# Reading a Nanobody Interface on a Brachyspira Protein

The target is a putative anti-sigma factor antagonist from Brachyspira, or possibly one domain of it.

Target sequence: MAIEFNDAYISIVPEANLCSSEEIYRFANESEEAASIRMPIVILDLKNTKEINSAGIAKILKLYKNLQALKIKLYMMNLNADVEPILKNLLLTYLITKIESVKDLDL

The binder is a 117-residue nanobody (VHH).

Starting sequence: EVQLVESGGGLVQPGRSLTLSCAASGSTSGILSMGWYRQAPGKQRELVAAIISGVLIYADSVKGRFTISRDNAKNSIYLQMNSLRPEDTALYYCARIPESDTTRTYWGQGTQVTVSS

Predicted structure:
Amino acid sequence: MAIEFNDAYISIVPEANLCSSEEIYRFANESEEAASIRMPIVILDLKNTKEINSAGIAKILKLYKNLQALKIKLYMMNLNADVEPILKNLLLTYLITKIESVKDLDL
Amino acid sequence: EVQLVESGGGLVQPGRSLTLSCAASGSTSGILSMGWYRQAPGKQRELVAAIISGVLIYADSVKGRFTISRDNAKNSIYLQMNSLRPEDTALYYCARIPESDTTRTYWGQGTQVTVSS
């Protein structure tokens, strides 16, 4: 029996908003750690993020560029109602596919 | 308040080039995003190219043919459009999103580009 293993993703789950310098610094460190593991897929899970400012957005974009250069696919999920319109207006939902569940990835 | 003025549109033949310019009056400090959108008659406005926090974004239909650039000293952005096709015919809008209110988009009045034989 051939078994195909799909240990294919890692999740970044910020525990807070993406607004303060401390919050953004922590997110940046988590992002670099996740990328260093070199899984084919990274999921940014924003379930705990109810507010984001321009500095937080810049760090998501930095994550996107780094993963794109490594050929790692980035997804987002659980966008809060106050956050999603901001990300849509700034085209982040154009660049980064939103998923409803990890099961959407057919892993 | 920021005002955006586009220029550089016109009538050109297929395969030719145009450069669009968008000048913003006011300070460039506090700008998160600037970009170009277009709207053909009877169609919805669509993204062409944008710069967001230094990241360049292009619509698939223009990738490889169009280049967006920014001149902070002149408070301006440009769209270099090469290898123009009839499908590129549209009213081209400049847009700007400030850092202070990321839910707000400021639009210019538009400049017409017509690609026809």
């Amino acid at each position: 029996m051939a078994i195909e293993f799909n240990d294919a993703y890692i999740s970044i789950v910020p525990e807070a908003n993406l607004c303060s310098s401390e919050e953004i610094y922590r997110f940046a460190n988590e992002s670099e750690e996740a990328a260093s593991i070199r899984m084919p897929i990274v999921i940014l899970d924003l379930k705990n993020t109810k507010e984001i400012n321009s500095a937080g957005i810049a760090k998501i974009l930095k994550l996107y560029k780094n993963l794109q250069a490594l050929k790692i696919k980035l997804y987002m999920m659980n966008l809060n109602a106050d956050v999603e319109p901001i990300l849509k207006n700034l085209l982040l939902t154009y660049l980064i596919t939103k998923i409803e569940s990890v099961k959407d990835l057919d892993l | 308040e920021v005002q955006l003025v586009e220029s550089g549109g016109g009538l050109v033949q297929p395969g030719r080039s145009l450069t669009l310019s968008c000048a913003a009056s006011g300070s460039t400090s506090g700008i998160l995003s600037m970009g170009w959108y277009r709207q053909a008659p009877g169609k919805q406005r669509e993204l062409v190219a944008a710069i967001i926090s230094g990241v360049l974004i292009y619509a698939d239909s223009v990738k490889g043919r169009f280049t967006i650039s920014r001149d902070n000293a002149k408070n301006s952005i440009y769209l270099q459009m090469n290898s123009l096709r009839p499908e590129d015919t549209a009213l081209y809008y400049c847009a700007r999103i400030p850092e202070s209110d990321t839910t707000r988009t400021y639009w210019g009045q538009g400049t017409q580009v017509t690609v026809s034989s």

The target's site is mostly helical. It mixes nonpolar residues, including Leu61, Leu90, Leu91 and Leu95, with Ser54, Lys65, Asn89 and Tyr94. Numbering runs sequentially along each chain and follows no antibody scheme.

All structures here are computed models, and every binding outcome is a prediction drawn from them. Each candidate is made from and compared with the incumbent, the best design so far.

## G54D

Problem: What is G54D likely to do to binding?

Solution: Likely enhance it. In the binder's CDR2, Gly54 has no lasting contact with the target, whereas aspartate just reaches target Lys65. The contact is light, but a negative charge near a lysine plausibly helps. This candidate becomes the incumbent.

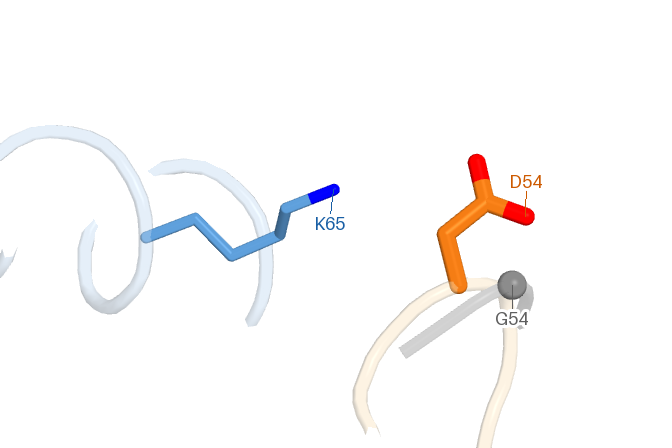
G54D beside target Lys65, with the old residue in gray, the new side chain in orange and the target in blue. Dashes in these pictures mark polar contacts in a single prediction; the text goes by what most predictions agree on, which may be fewer bonds.

## V55L and I97L

Problem: Does binding survive V55L and I97L intact?

Solution: No, it is predicted to weaken greatly. Binder Val55 in CDR2 rests against target Leu61, Lys65 and Leu95, while Ile97 in CDR3 meets target Asn89 and Leu90. The candidate cannot be placed reliably on the target, so no new contacts explain the loss, and neither substitution can be singled out. Both are dropped.

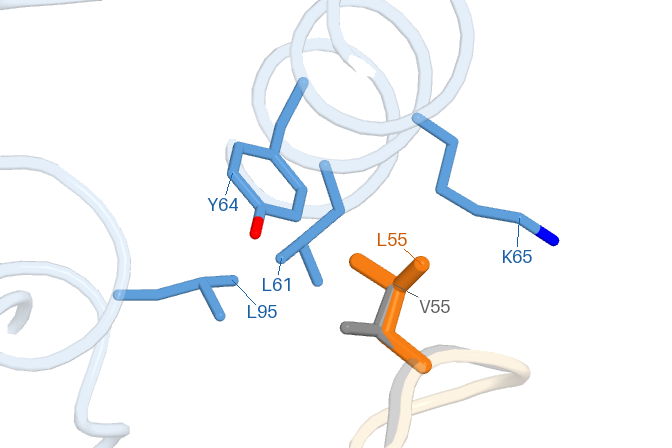
V55L laid onto the incumbent's pose, with target Leu61, Tyr64, Lys65 and Leu95.

## T105S

Problem: Does T105S make this nanobody a weaker binder of the target?

Solution: Yes, weaker in the prediction. Threonine and serine at this CDR3 position both hydrogen-bond to target Asn89, but the pose shifts. Among other changes, binder Leu47 leaves target Tyr94, and binder Val55 trades target Leu95 for Ala58 and Lys62. Threonine's methyl group may help steady the original arrangement, and Thr105 stays.

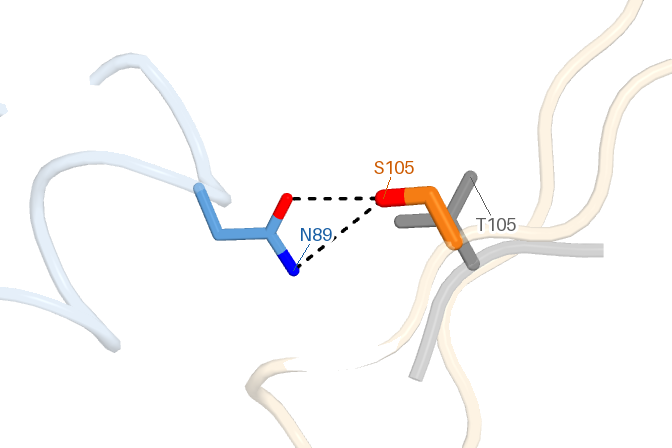
T105S beside target Asn89.

## V55I

Problem: What is V55I likely to do to binding?

Solution: Likely nothing much. Isoleucine keeps valine's contacts with target Leu61, Lys65 and Leu95, and also reaches Tyr64. The broader contact brings no clear benefit here, so the incumbent stands.

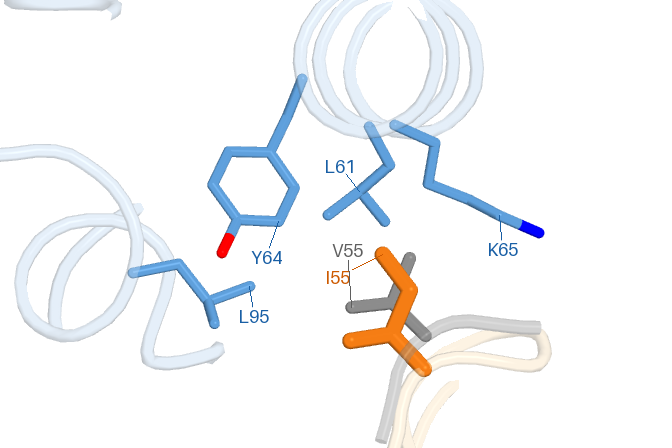
V55I among target Leu61, Tyr64, Lys65 and Leu95.

## S33L and I52L

Problem: Does binding survive S33L and I52L intact?

Solution: Yes, and it is predicted to improve. Binder Ser33 in CDR1 only grazes target Leu90, whereas leucine lies against both Leu90 and Leu91. In CDR2, Leu52 keeps target Leu61 and exchanges Leu91 for Leu90 and Leu92. Binder Asp54 also forms a salt bridge with target Lys65, though binder Val55 loses target Leu61. Better burial of the target's leucines probably helps, but the credit belongs to the pair. Both are carried forward.

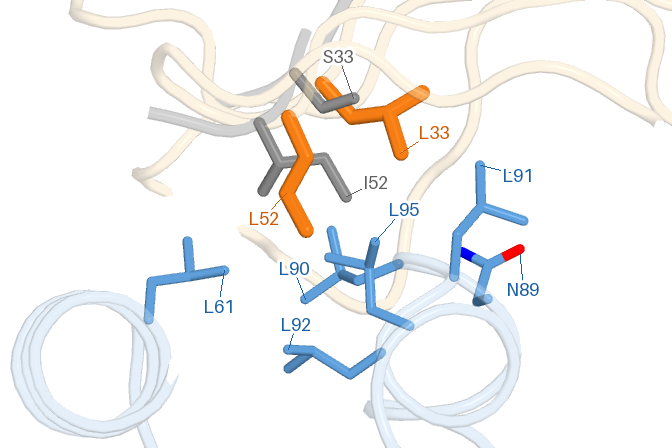
I52L and S33L with target Leu61, Asn89, Leu90, Leu91, Leu92 and Leu95.

## L52I and I97Y

Problem: Do L52I and I97Y make this a weaker binder?

Solution: Yes, predicted binding is far weaker. Back as isoleucine, binder residue 52 keeps target Leu61 but loses Leu90 and Leu92. Binder Tyr97 retains target Asn89 and Leu90 and hydrogen-bonds to the Asn89 backbone, while binder Thr105 loses its own bond to that residue. The new bond apparently cannot offset the losses, and the incumbent stays.

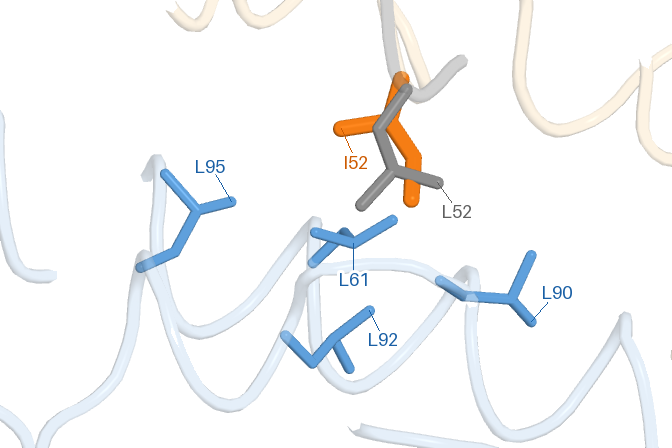
L52I with target Leu61, Leu90, Leu92 and Leu95.

## L52R and T103S

Problem: What are L52R and T103S likely to do to binding?

Solution: Likely diminish it sharply. Binder Leu52 sits among target Leu61, Leu90 and Leu92, while Thr103 in CDR3 merely brushes target Ile86 and Asn89. No trustworthy pose emerges for the candidate. Placing a charge among leucines is the likelier cause, although the substitutions are not tested apart. Neither is kept.

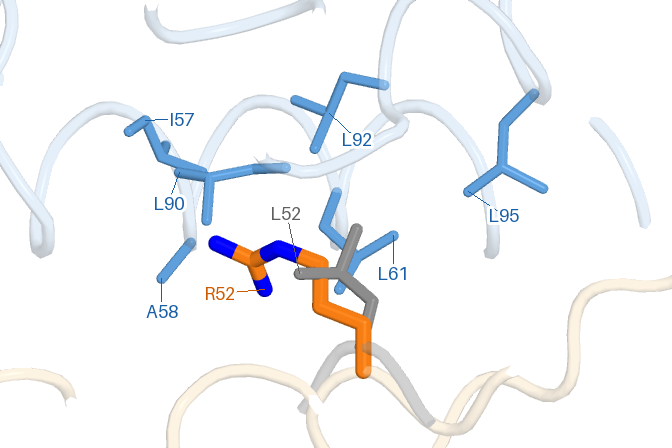
L52R with target Ile57, Ala58, Leu61, Leu90, Leu92 and Leu95.

## V55I and T102I

Problem: Does binding survive V55I and T102I intact?

Solution: Yes, and modelled binding improves. In CDR3, Thr102 touches target Ile57 and Leu90, whereas isoleucine spreads across target Asn53, Ser54, Ile86 and Leu90. Binder Ile55 adds target Leu61 and Tyr64 to Lys65 and Leu95, while binder Leu52 loses target Leu92. Since V55I alone is neutral in an earlier incumbent, the larger nonpolar side chain at 102 probably matters more, though it is never tested alone. Both join the incumbent.

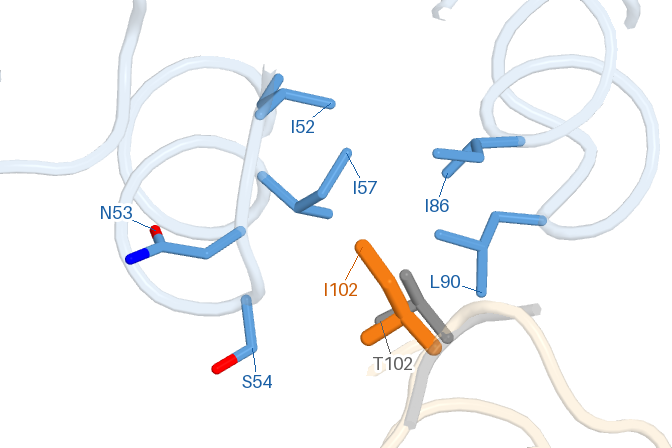
T102I with target Ile52, Asn53, Ser54, Ile57, Ile86 and Leu90.

## Y58F

Problem: Does Y58F make this a weaker binder?

Solution: No, predicted binding is essentially unchanged. This CDR2 residue hydrogen-bonds to target Tyr94 through its backbone, so removing the ring's hydroxyl leaves the bond in place. The incumbent keeps Tyr58.

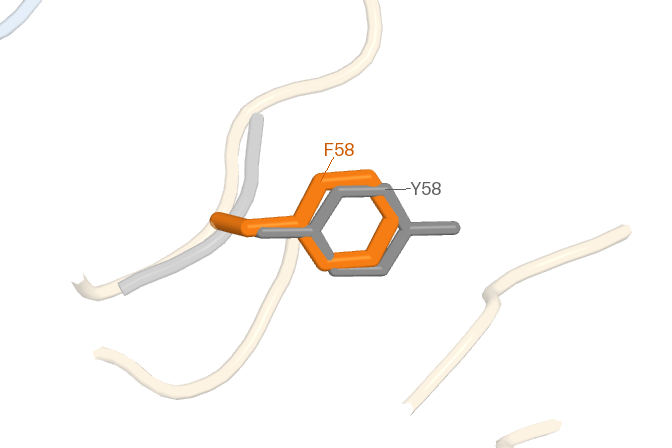
Y58F, with no target residue close enough to be drawn.

## L52W and D54R

Problem: What are L52W and D54R likely to do to binding?

Solution: Likely diminish it greatly. Tryptophan keeps leucine's contacts with target Leu61 and Leu90 and adds target Ile57 and Leu92. Binder Arg54, however, gives up the salt bridge to target Lys65 and finds no stable partner. Charge reversal, crowding by the large ring, or both could be responsible. The candidate is set aside.

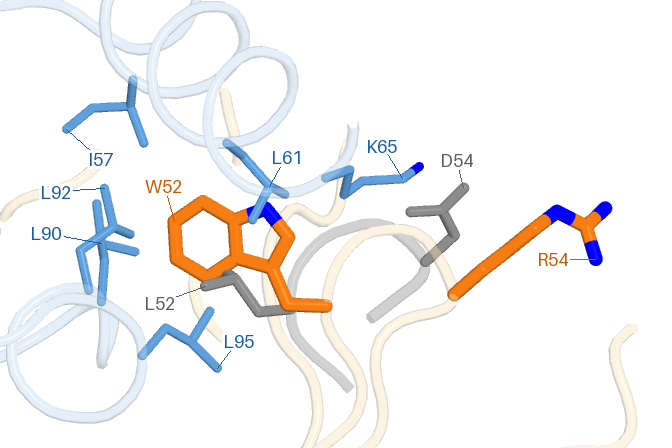
L52W and D54R with target Ile57, Leu61, Lys65, Leu90, Leu92 and Leu95.

## S53K and E99D

Problem: Does binding survive S53K and E99D intact?

Solution: Yes, it is predicted to stay about the same. In CDR2, Lys53 leans on target Leu61, which serine hardly reaches. In CDR3, Asp99 keeps glutamate's backbone hydrogen bond to target Ser54 and also settles against that residue. The added contacts yield no clear gain, and neither substitution is adopted.

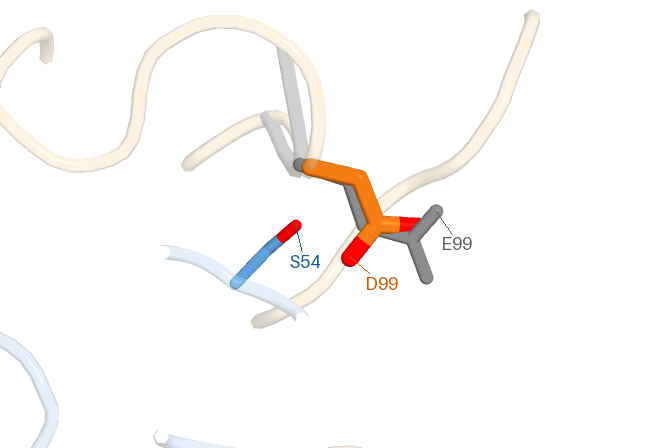
E99D beside target Ser54.

## L52H and I97T

Problem: Do L52H and I97T make this a weaker binder?

Solution: Yes, it is expected to be weaker. Binder His52 keeps target Leu61 but replaces packing against Leu90 with a hydrogen bond to its backbone. Binder Thr97 keeps target Leu90 and loses Asn89. Both substitutions bring polar groups to a greasy surface, where shedding water may cost more than the new bond returns. The incumbent stands.

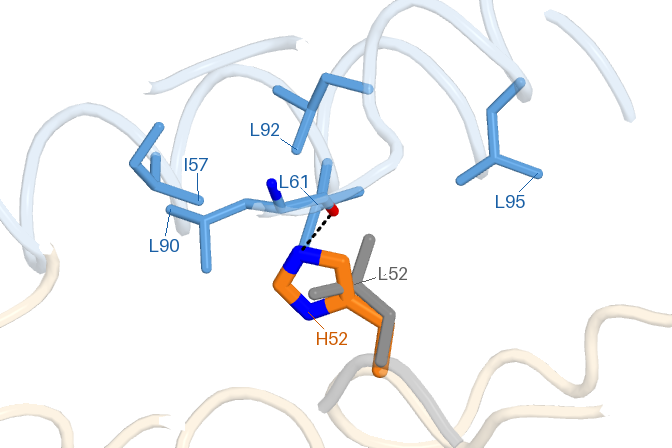
L52H with target Ile57, Leu61, Leu90, Leu92 and Leu95.

## I97V

Problem: What is I97V likely to do to binding?

Solution: Likely very little. Valine holds on to target Leu90 and loses Asn89, just as threonine does. That lost contact alone therefore seems unlikely to explain the previous candidate's decline. A smaller nonpolar side chain is tolerated, but the incumbent retains Ile97.

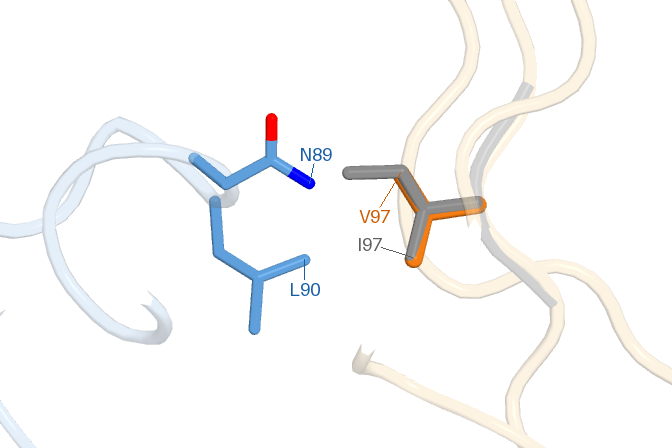
I97V beside target Asn89 and Leu90.

## E99N

Problem: Does binding survive E99N intact?

Solution: Yes, intact according to the prediction. Asparagine preserves the backbone hydrogen bond to target Ser54 and adds some packing there. The negative charge at binder position 99 thus appears dispensable. With no clear gain, Glu99 stays.

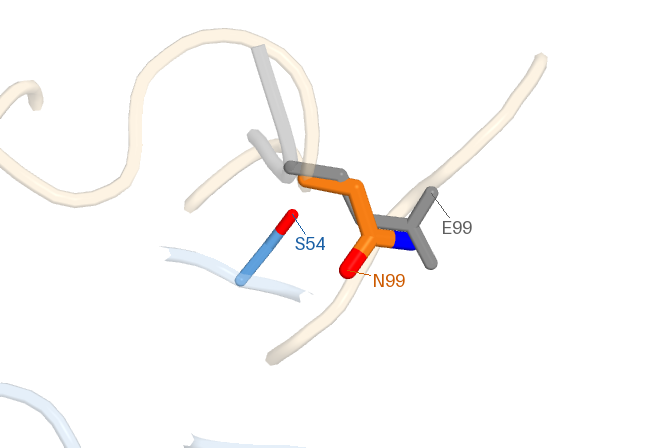
E99N beside target Ser54.

## I55R and I97F

Problem: Do I55R and I97F make this a weaker binder?

Solution: Yes, computed binding is much weaker. Binder Ile55 lies against target Leu61, Tyr64, Lys65 and Leu95, and binder Ile97 against target Asn89 and Leu90. The candidate's pose is too uncertain to reveal contacts. Arginine might be repelled by the lysine and phenylalanine might fit poorly, but both ideas are conjecture. The pair is dropped.

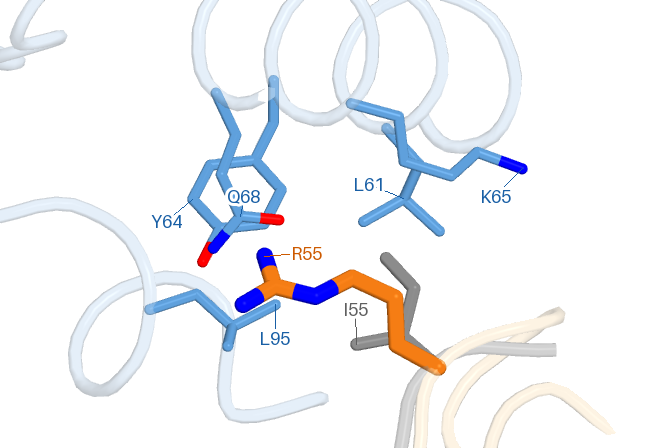
I55R laid onto the incumbent's pose, with target Leu61, Tyr64, Lys65, Gln68 and Leu95.

## I57Y and E99L

Problem: What are I57Y and E99L likely to do to binding?

Solution: Likely diminish it. Binder Ile57 in CDR2 contacts target Leu91, Tyr94 and Leu95. Tyrosine keeps only Tyr94, and neighbouring binder Tyr58 loses its backbone bond to that residue. Binder Leu99 also loses the backbone bond to target Ser54 and only skims it. Either disturbance could account for the decline, and the incumbent is unchanged.

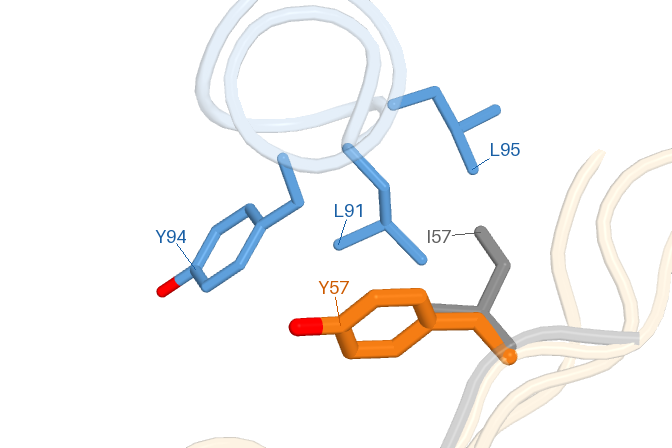
I57Y with target Leu91, Tyr94 and Leu95.

## I97F and E99S

Problem: Does binding survive I97F and E99S intact?

Solution: No, it is predicted to weaken. Binder Phe97 still meets target Asn89 and Leu90, Ser99 keeps the backbone bond to target Ser54, and binder Leu52 regains target Leu92. These contacts do not explain the loss. Because position 99 tolerates other small polar residues, the ring at 97 is the likelier, though unproven, cause. Neither substitution is kept.

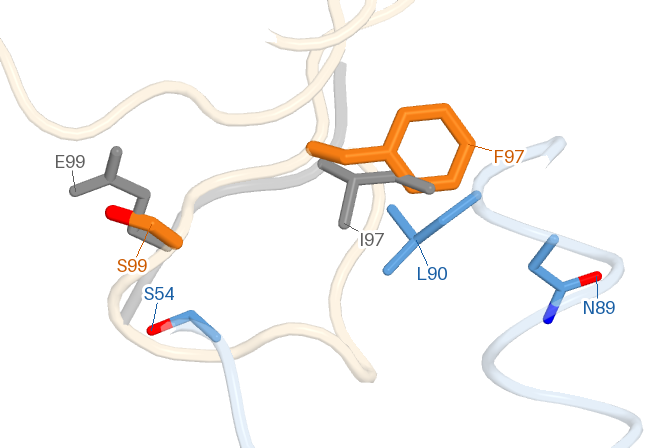
I97F and E99S with target Ser54, Asn89 and Leu90.

## The final design

The best design overall is the incumbent formed by V55I and T102I, which also carries S33L, I52L and G54D. Its predicted binding is far better than that of the starting design, and its interface is modelled with confidence.

Final sequence: EVQLVESGGGLVQPGRSLTLSCAASGSTSGILLMGWYRQAPGKQRELVAAILSDILIYADSVKGRFTISRDNAKNSIYLQMNSLRPEDTALYYCARIPESDITRTYWGQGTQVTVSS

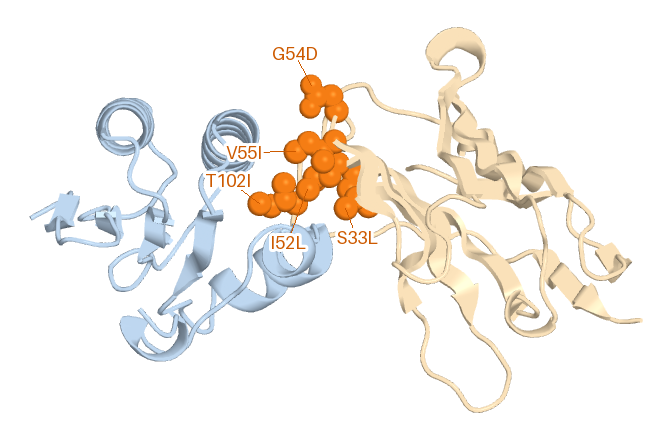
The final complex, with the target in pale blue, the binder in pale orange and side chains that differ from the start as orange spheres.

## What this target wants from a binder

The predictions favor aliphatic side chains over the target's leucine-rich surface. Binder Leu32, Leu33, Leu52, Ile97 and Ile102 surround target Leu90, with valine an acceptable alternative at 97. Binder Leu47, in the framework, and Ile57 cover target Leu91 and Tyr94, while binder Ile55 spans target Leu61, Tyr64, Lys65 and Leu95.

Among polar residues, they favor binder Asp54 opposite target Lys65, and threonine over serine at binder position 105. Binder positions 58 and 99 bond through their backbones and accept conservative substitutions.

The predictions argue against polar or bulky residues at binder position 52, arginine at 54 or 55, leucine at 55 or 97, aromatic rings at 57 or 97, and leucine at 99. Each of these warnings comes from paired substitutions, so blame on any single residue remains tentative.